# Antibody substitutions against a MarR family regulator

The target is a DNA-binding MarR family transcriptional regulator from Actinomycetota.

Target sequence: MKSEWESADDSPGFLLWRVTLAWQRAMRTALAPHDLTHVQFVLLMSTWWLVEHDGPPTQQAVADHAGTDPMMTSQVLRKLADRDLLVRRADPADARARRLDLTAAGRDLLTGALADVERADREYFAAAGEDVAALVRGLRKLA

Starting Fv, with heavy (HC) and light (LC) chains each numbered sequentially: VH: QVQLVQSGAEVKKPGASVKVSCKAFGYTFTDYRIHWVRQAPGQGLEWVGWIPPNSGVRPYAQKFQGRVTMTRDTSISTAYMELSRLRSDDTAVYYCARFDPFRSIFDIWGQGTMVTVSS VL: DIQMTQSPSSVSASVGDRVTIACRASESIYFYLNWYQQRPGKAPQLLIYAADTLESGVPSRFSGSGSGTDFTLTINSLQPEDFATYYCQQGYYLPLTFGGGTKLEIK

This is the structural model for those sequences.
């Protein structure tokens, strides 16, 4: 078997995989004081963003926005609701649908967690120096 | 039928501590969170804090951080607020209130406990 | 922290009058705005939540309006029992914060 790459360090896919693993460790460290997993943080962020831009979302809208599996999304949102960090309301237009919103506690937790995540993110990418802007431009084309 | 009953008035000297109790009746105590709100004489309402659902959520307003501790005893359906290193500007009526996170409201209030701090 | 500014600080009015109380948040709280009534020597009681929804048992002469940062409580046809202080309160961010209050005095 022969690869078109001379080294794993020349493969964009392999580099992305390694960077993702290291970055996720940094994110878990930043989130530990808040007692949040990374996926819990992502789902809180997605819910907050959708409420702010579109109004209270459905669970499916949150899963789509976060890029997460619907069954896993449902399980994690239930855990966040059990922690009083979000609530699920009946949709006035469809009694079988549920709309999500953060509680005041959920927004308070998220505000602190976001600050720590953004700090950790900035510190993680500091090694790229002046190349960060180019990296962001490249990643934006792929997202 | 649903009510919160607080302990009686307290008179304290500066530097002392006070512990106010709040006993719940007529509902399942563990289904709701209790918050504490105070009101200095002739002044408005000020949120003091609560026991949050998890450690990542702020328990107390910044000005009370380090001086207030909130606890509960679920076996007797009672919440407590303890405020230490009392100052004269801590003179206030202290209310406990039941919080409904679904509507984000204080739906049931205790009668209030007057705490007077004077030399 | 979200600052809640209430105006006026006091109002004198007669029975039958219409009274309007304003509340402004220092940043958007969307519809997470509650109104409480406090009679002298009593604990506050909820009147209105979600900016415009009356609590059960509250007379229809009370109404609320607004969203975002600017909110209004209106009392139509003021009654003698409406002598009280009124507080707005935001439920959007911790710490939960209250307006400074509006004392309503009946002439």
């Amino acid at each position: 078997m022969k690869s078109e790459w001379e080294s794993a360090d020349d493969s964009p896919g392999f580099l992305l995989w390694r960077v993702t693993l290291a970055w996720q460790r940094a994110m878990r460290t930043a989130l530990a004081p808040h007692d949040l997993t990374h996926v819990q943080f992502v789902l809180l962020m997605s819910t907050w963003w959708l409420v702010e831009h579109d109004g209270p979302p459905t669970q499916q809208a949150v899963a789509d926005h976060a890029g997460t599996d619907p069954m896993m999304t449902s399980q994690v949102l239930r855990k966040l609701a059990d922690r009083d960090l979000l609530v699920r309301r009946a949709d006035p237009a469809d009694a079988r649908a549920r709309r999500l919103d953060l509680t005041a506690a959920g927004r308070d937790l998220l505000t602190g967690a976001l600050a720590d995540v953004e700090r950790a993110d900035r510190e993680y990418f500091a090694a790229a120096g002046e190349d960060v802007a180019a990296l962001v431009r490249g990643l934006r084309k792929l997202a | 039928q649903v009510q919160l009953v607080q302990s009686g008035a307290e008179v304290k000297k500066p530097g002392a501590s006070v512990k106010v109790s709040c006993k719940a009746f007529g509902y399942t105590f563990t289904d709701y969170r209790i918050h504490w709100v105070r009101q200095a004489p002739g002044q408005g309402l000020e949120w003091v804090g609560w026991i949050p659902p998890n450690s990542g959520v702020r328990p107390y307003a910044q000005k009370f951080q380090g001086r207030v501790t909130m606890t509960r005893d679920t076996s007797i359906s009672t919440a407590y607020m303890e405020l230490s290193r009392l100052r004269s500007d801590d003179t206030a009526v202290y209310y406990c209130a039941r919080f409904d996170p679904f509507r984000s409201i204080f739906d049931i209030w205790g009668q209030g406990t007057m705490v007077t701090v004077s030399s | 922290d979200i600052q809640m500014t209430q105006s006026p600080s006091s109002v004198s009015a007669s029975v039958g009058d219409r009274v309007t109380i304003a509340c402004r948040a220092s940043e958007s709280i969307y519809f997470y705005l509650n109104w409480y009534q406090q009679r002298p020597g009593k604990a506050p009681q909820l009147l209105i939540y979600a900016a415009d929804t009356l609590e059960s048992g509250v007379p229809s002469r009370f109404s609320g309006s607004g969203s975002g940062t600017d909110f209004t409580l209106t009392i139509n046809s003021l009654q003698p029992e409406d002598f009280a202080t009124y507080y707005c309160q935001q439920g959007y961010y911790l710490p939960l914060t209250f307006g400074g209050g509006t004392k309503l005095e009946i002439k």

None of these antibodies has been made or assayed; all structures and binding effects are predictions.

## Trial 1: HC G56→A

In the starting design, the initial reference, HC G56 of CDR-H2 grazes target P33, H34 and L109. What does adding a methyl group do?

Prediction: Predicted affinity is about unchanged, so the reference stays. Alanine rests against target H34, apparently fitting without adding much.

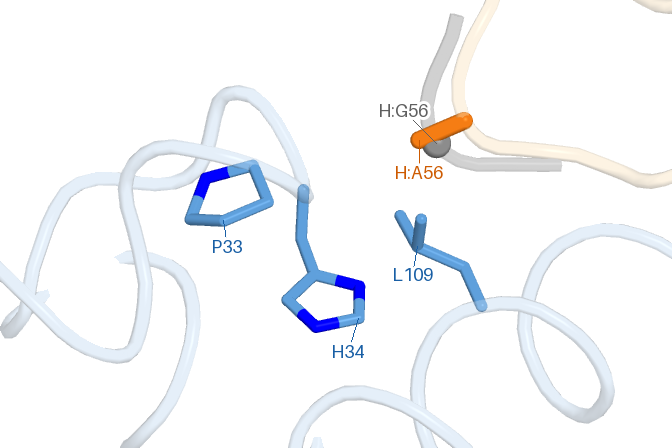
HC G56→A, with the old residue gray, the new orange, and target P33, H34 and L109 blue. Throughout, dashed lines are the polar contacts of just the one model drawn; a bond that most other predictions lack is treated as absent in the text.

## Trial 2: HC F102→Q

HC F102 in CDR-H3 lies against target R89 and hydrogen-bonds to it through the antibody backbone. How does glutamine compare?

Prediction: Predicted affinity rises, and this variant becomes the reference. Glutamine keeps the backbone bond but leans on target V87, while several contacts shift elsewhere. A slimmer side chain may suit this strand better than a ring.

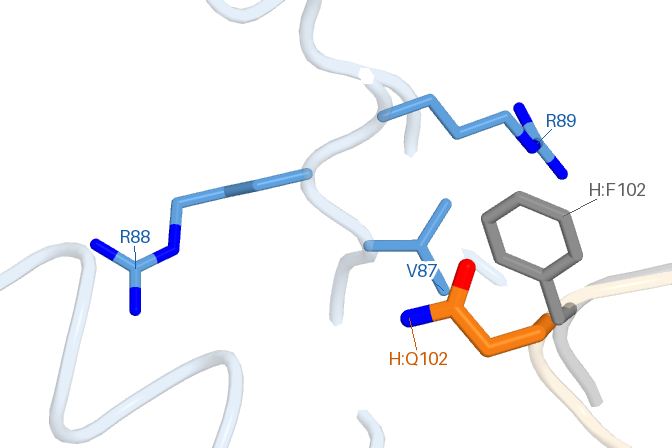
HC F102→Q beside target V87, R88 and R89.

## Trial 3: LC L94→V

LC L94 in CDR-L3 sits against target A104 and D108. What follows from shortening it to valine?

Prediction: The variant is a poorer predicted binder and is dropped. Valine touches the same residues, but its shorter, beta-branched shape may fit the helix less snugly.

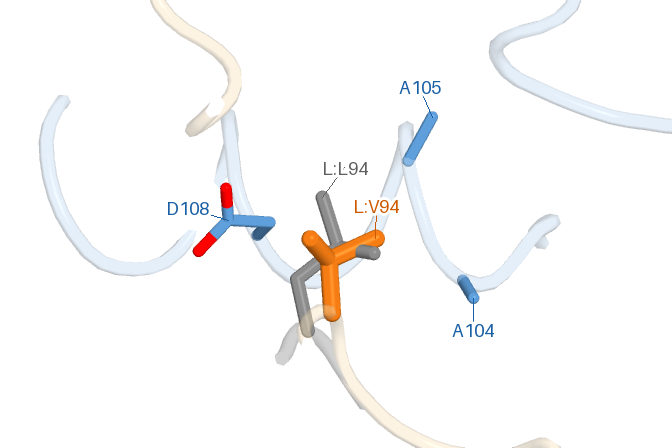
LC L94→V beside target A104, A105 and D108.

## Trial 4: HC G56→L

HC G56 only brushes target P33, H34, D108 and L109. What happens with leucine there?

Prediction: Predicted affinity falls, so glycine stays. Leucine meets target H34, but HC S55 loses its hydrogen bond to the backbone of target P33. The added bulk probably displaces the loop.

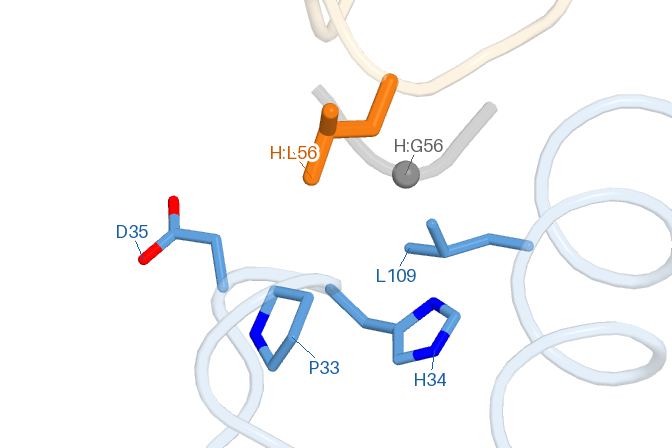
HC G56→L beside target P33, H34, D35 and L109.

## Trial 5: HC N54→T

HC N54 in CDR-H2 hydrogen-bonds to target R83 and the backbone of target H34. How does threonine fare?

Prediction: Predicted affinity holds roughly level, and the reference stands. Threonine trades those bonds for packing against target R83, which may compensate.

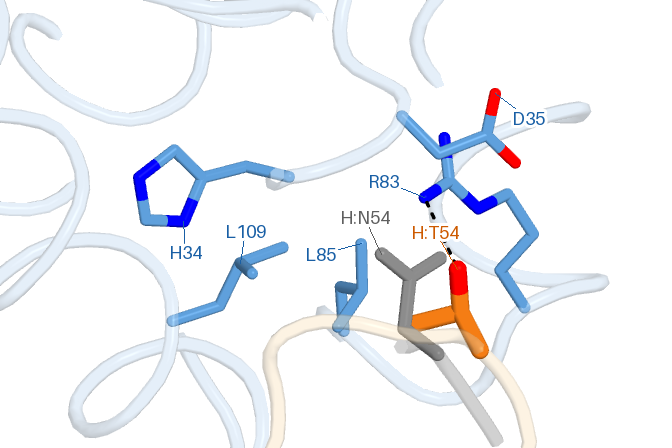
HC N54→T among target H34, D35, R83, L85 and L109.

## Trial 6: HC R58→S and LC L94→Y

HC R58 in CDR-H2 holds target D108 by a salt bridge and a backbone hydrogen bond, while LC L94 touches target A104 and D108. What do serine and tyrosine do together?

Prediction: The pair is predicted to diminish binding greatly and is discarded. The complex cannot be modelled reliably. Lost charge pairing or added bulk could be responsible; this trial cannot separate them.

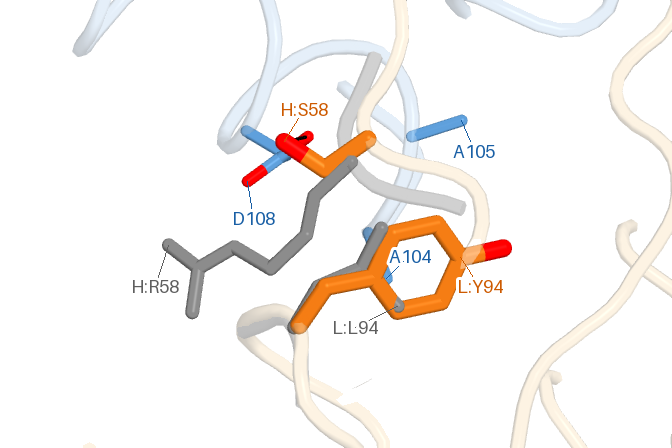
HC R58→S and LC L94→Y with target A104, A105 and D108.

## Trial 7: LC L94→Y

What if tyrosine replaces LC L94, against target A104 and D108, while HC R58 remains?

Prediction: Predicted affinity falls steeply, again without a trustworthy pose, so leucine stays. Tyrosine alone suffices for a large loss, leaving the effect of HC R58→S unknown. Together with valine, it suggests a site sized for leucine.

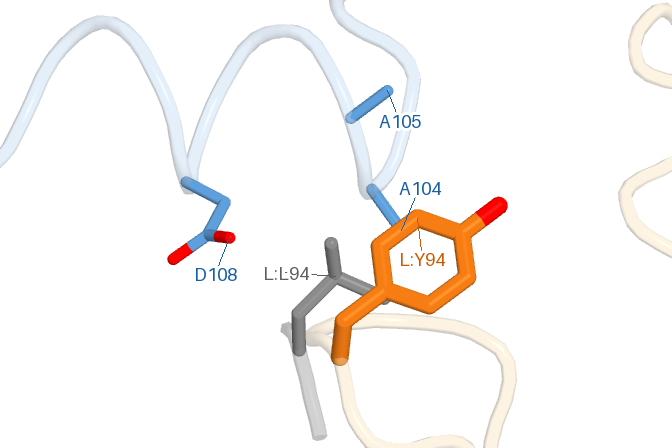
LC L94→Y beside target A104, A105 and D108.

## Trial 8: HC Q102→Y and LC Y32→R

HC Q102 contacts target V87 and R89, and LC Y32 in CDR-L1 lies against target D101 and hydrogen-bonds to it. What comes of substituting both?

Prediction: This is a far poorer predicted binder and is set aside. Its placement is uncertain, so contacts cannot explain the loss, and neither substitution can be singled out.

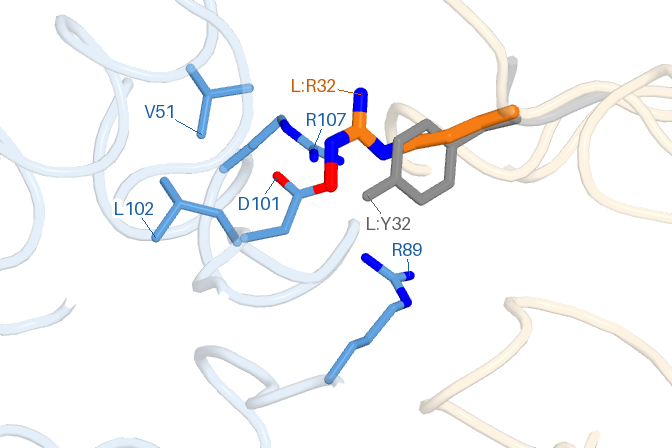
LC Y32→R among target V51, R89, D101, L102 and R107.

## Trial 9: LC Y93→R

LC Y93 in CDR-L3 rests on target R107. What does arginine do here?

Prediction: It is predicted to boost binding and enters the reference. Arginine reaches both target R107 and D108. HC P101 also meets target V87, while some CDR-H2 contacts lapse. The long, positive side chain plausibly preserves packing while complementing the aspartate, although no salt bridge is modelled for it.

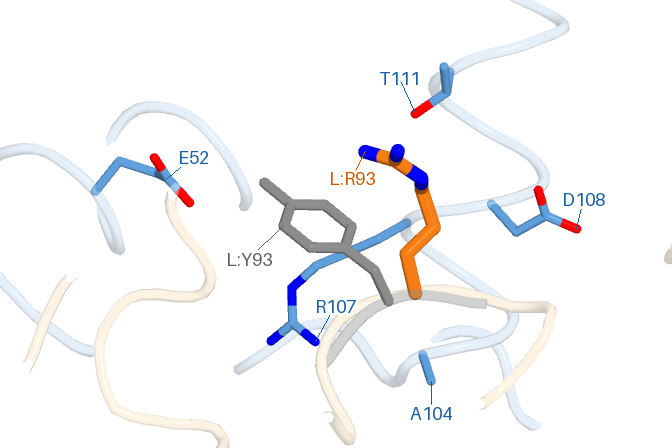
LC Y93→R among target E52, A104, R107, D108 and T111.

## Trial 10: HC S55→G

HC S55 in CDR-H2 skims target H34, D35 and R83. Does removing its side chain matter?

Prediction: Predicted affinity hardly moves, and serine is retained. Glycine makes no lasting target contact, suggesting a peripheral position.

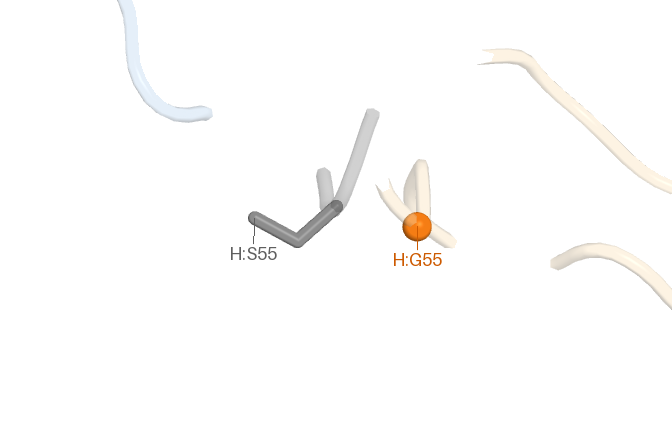
HC S55→G, with the old binder overlaid on the new pose and no target residue near enough to draw.

## Trial 11: LC Y32→Q

LC Y32 hydrogen-bonds to target D101 and lies along target R107. How does glutamine compare?

Prediction: Predicted affinity falls, so tyrosine stays. Glutamine scarcely reaches either residue. The rigid ring probably supplies packing surface while positioning its hydroxyl.

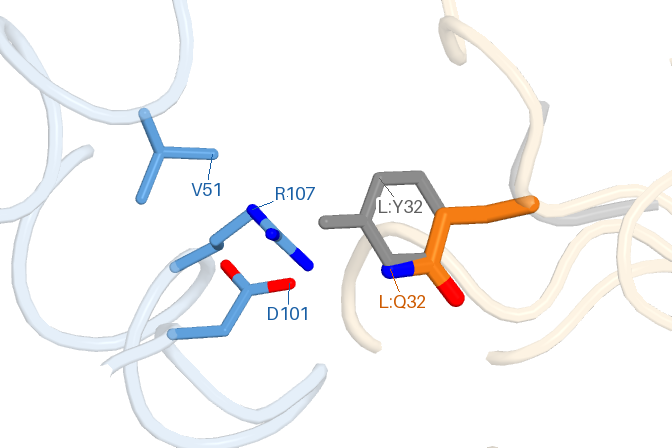
LC Y32→Q beside target V51, D101 and R107.

## Trial 12: LC R93→G

LC R93 spans target R107 and D108. What is the effect of glycine?

Prediction: The variant is a much poorer predicted binder and is dropped. Glycine merely grazes target A104. LC Y92 loses its hydrogen bond to target W48, and LC L94 its backbone bond to target A104, suggesting that arginine helps seat the whole loop.

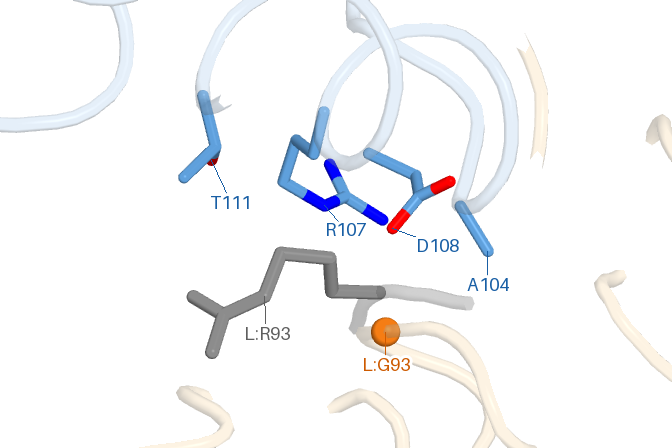
LC R93→G beside target A104, R107, D108 and T111.

## Trial 13: LC R93→F

What if phenylalanine instead takes the place of LC R93 against target R107 and D108?

Prediction: Predicted affinity falls sharply, and arginine remains. The ring touches target R107 but not D108, and the same neighboring hydrogen bonds vanish. Bulk alone seems insufficient; reach and charge probably matter.

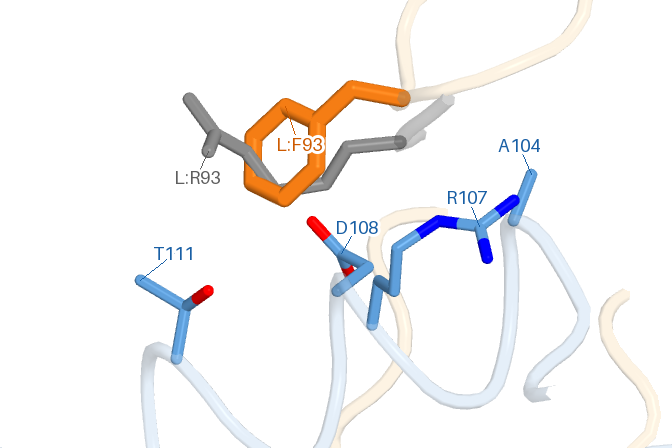
LC R93→F beside target A104, R107, D108 and T111.

## Trial 14: LC G91→H and LC L94→V

LC G91 in CDR-L3 lightly brushes target A104 and R107. LC L94 covers target A104, A105 and D108, bonding backbone to backbone with A104. How do histidine and valine fare?

Prediction: Together they are predicted to diminish binding severely, leaving no dependable pose, and neither is kept. Valine was unfavorable alone on an earlier reference. Histidine may add crowding, but its share is not isolated.

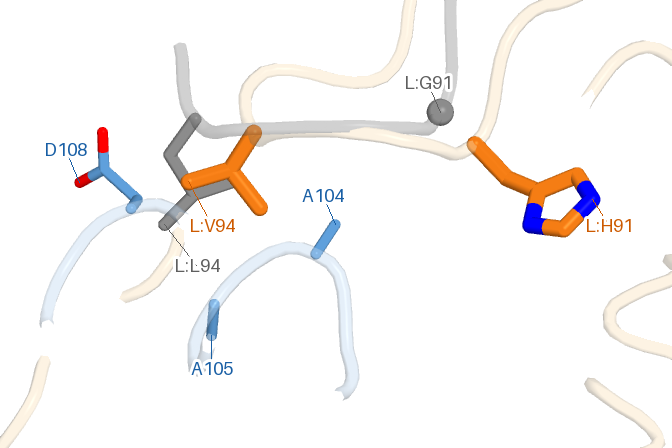
LC G91→H and LC L94→V with target A104, A105 and D108.

## Trial 15: HC Q102→V

HC Q102 leans on target V87, and its backbone bonds to target R89. What does valine change?

Prediction: Predicted affinity stays about the same, and glutamine is kept. Valine still meets target V87, though the backbone bond disappears. Modest size may therefore matter more here than polarity.

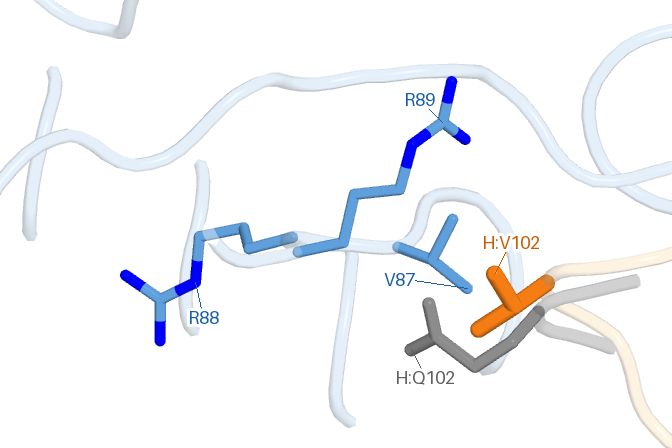
HC Q102→V beside target V87, R88 and R89.

## Trial 16: HC N54→D and LC Y30→P

HC N54 now rests against target R83, while LC Y30 in CDR-L1 touches and hydrogen-bonds to target E52. What do aspartate and proline bring?

Prediction: The variant is a better predicted binder and becomes the reference. Aspartate forms a salt bridge with target R83, despite the like charge of target D35 nearby, while proline hardly reaches target E52. The new charge pair may outweigh these costs, but neither substitution is tried alone.

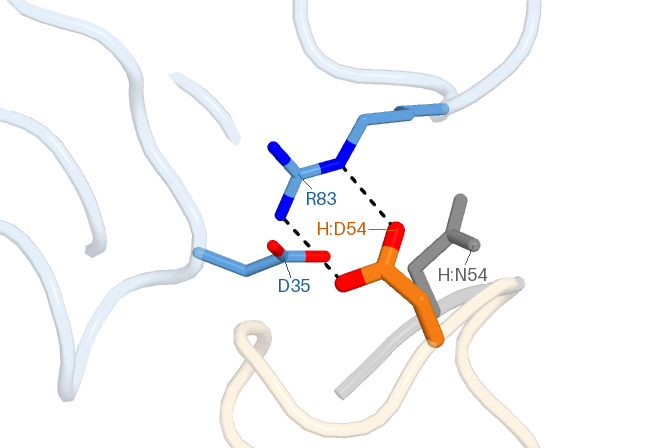
HC N54→D beside target D35 and R83.

## The resulting design

The best variant carries HC N54→D, HC F102→Q, LC Y30→P and LC Y93→R. It is a far better predicted binder than the start, with a confidently modelled interface.

Final sequence: VH: QVQLVQSGAEVKKPGASVKVSCKAFGYTFTDYRIHWVRQAPGQGLEWVGWIPPDSGVRPYAQKFQGRVTMTRDTSISTAYMELSRLRSDDTAVYYCARFDPQRSIFDIWGQGTMVTVSS VL: DIQMTQSPSSVSASVGDRVTIACRASESIPFYLNWYQQRPGKAPQLLIYAADTLESGVPSRFSGSGSGTDFTLTINSLQPEDFATYYCQQGYRLPLTFGGGTKLEIK

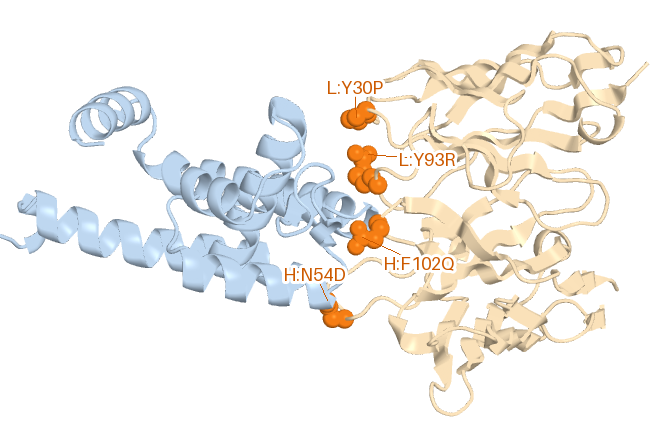
The whole final complex, with the target pale blue, the binder pale orange and the substituted side chains as orange spheres.

## What the predictions favor

Along the target helix bearing A104, R107 and D108, the predictions favor arginine at LC 93 and leucine at LC 94, with tyrosine at LC 32 linking target D101 and R107. Near target V87, they prefer a moderate side chain, glutamine or valine, at HC 102. Aspartate at HC 54 appears to suit target R83, although its support comes from a paired substitution.

The modelled interface also rests on salt bridges from HC R33 to target D84 and HC R58 to target D108, on HC W50 against target A105, and on hydrogen bonds from LC Y92. None of these positions is varied alone.

The predictions discourage leucine at HC 56, phenylalanine at HC 102, glutamine at LC 32, glycine or an aromatic ring at LC 93, and either shrinking LC L94 to valine or enlarging it to tyrosine.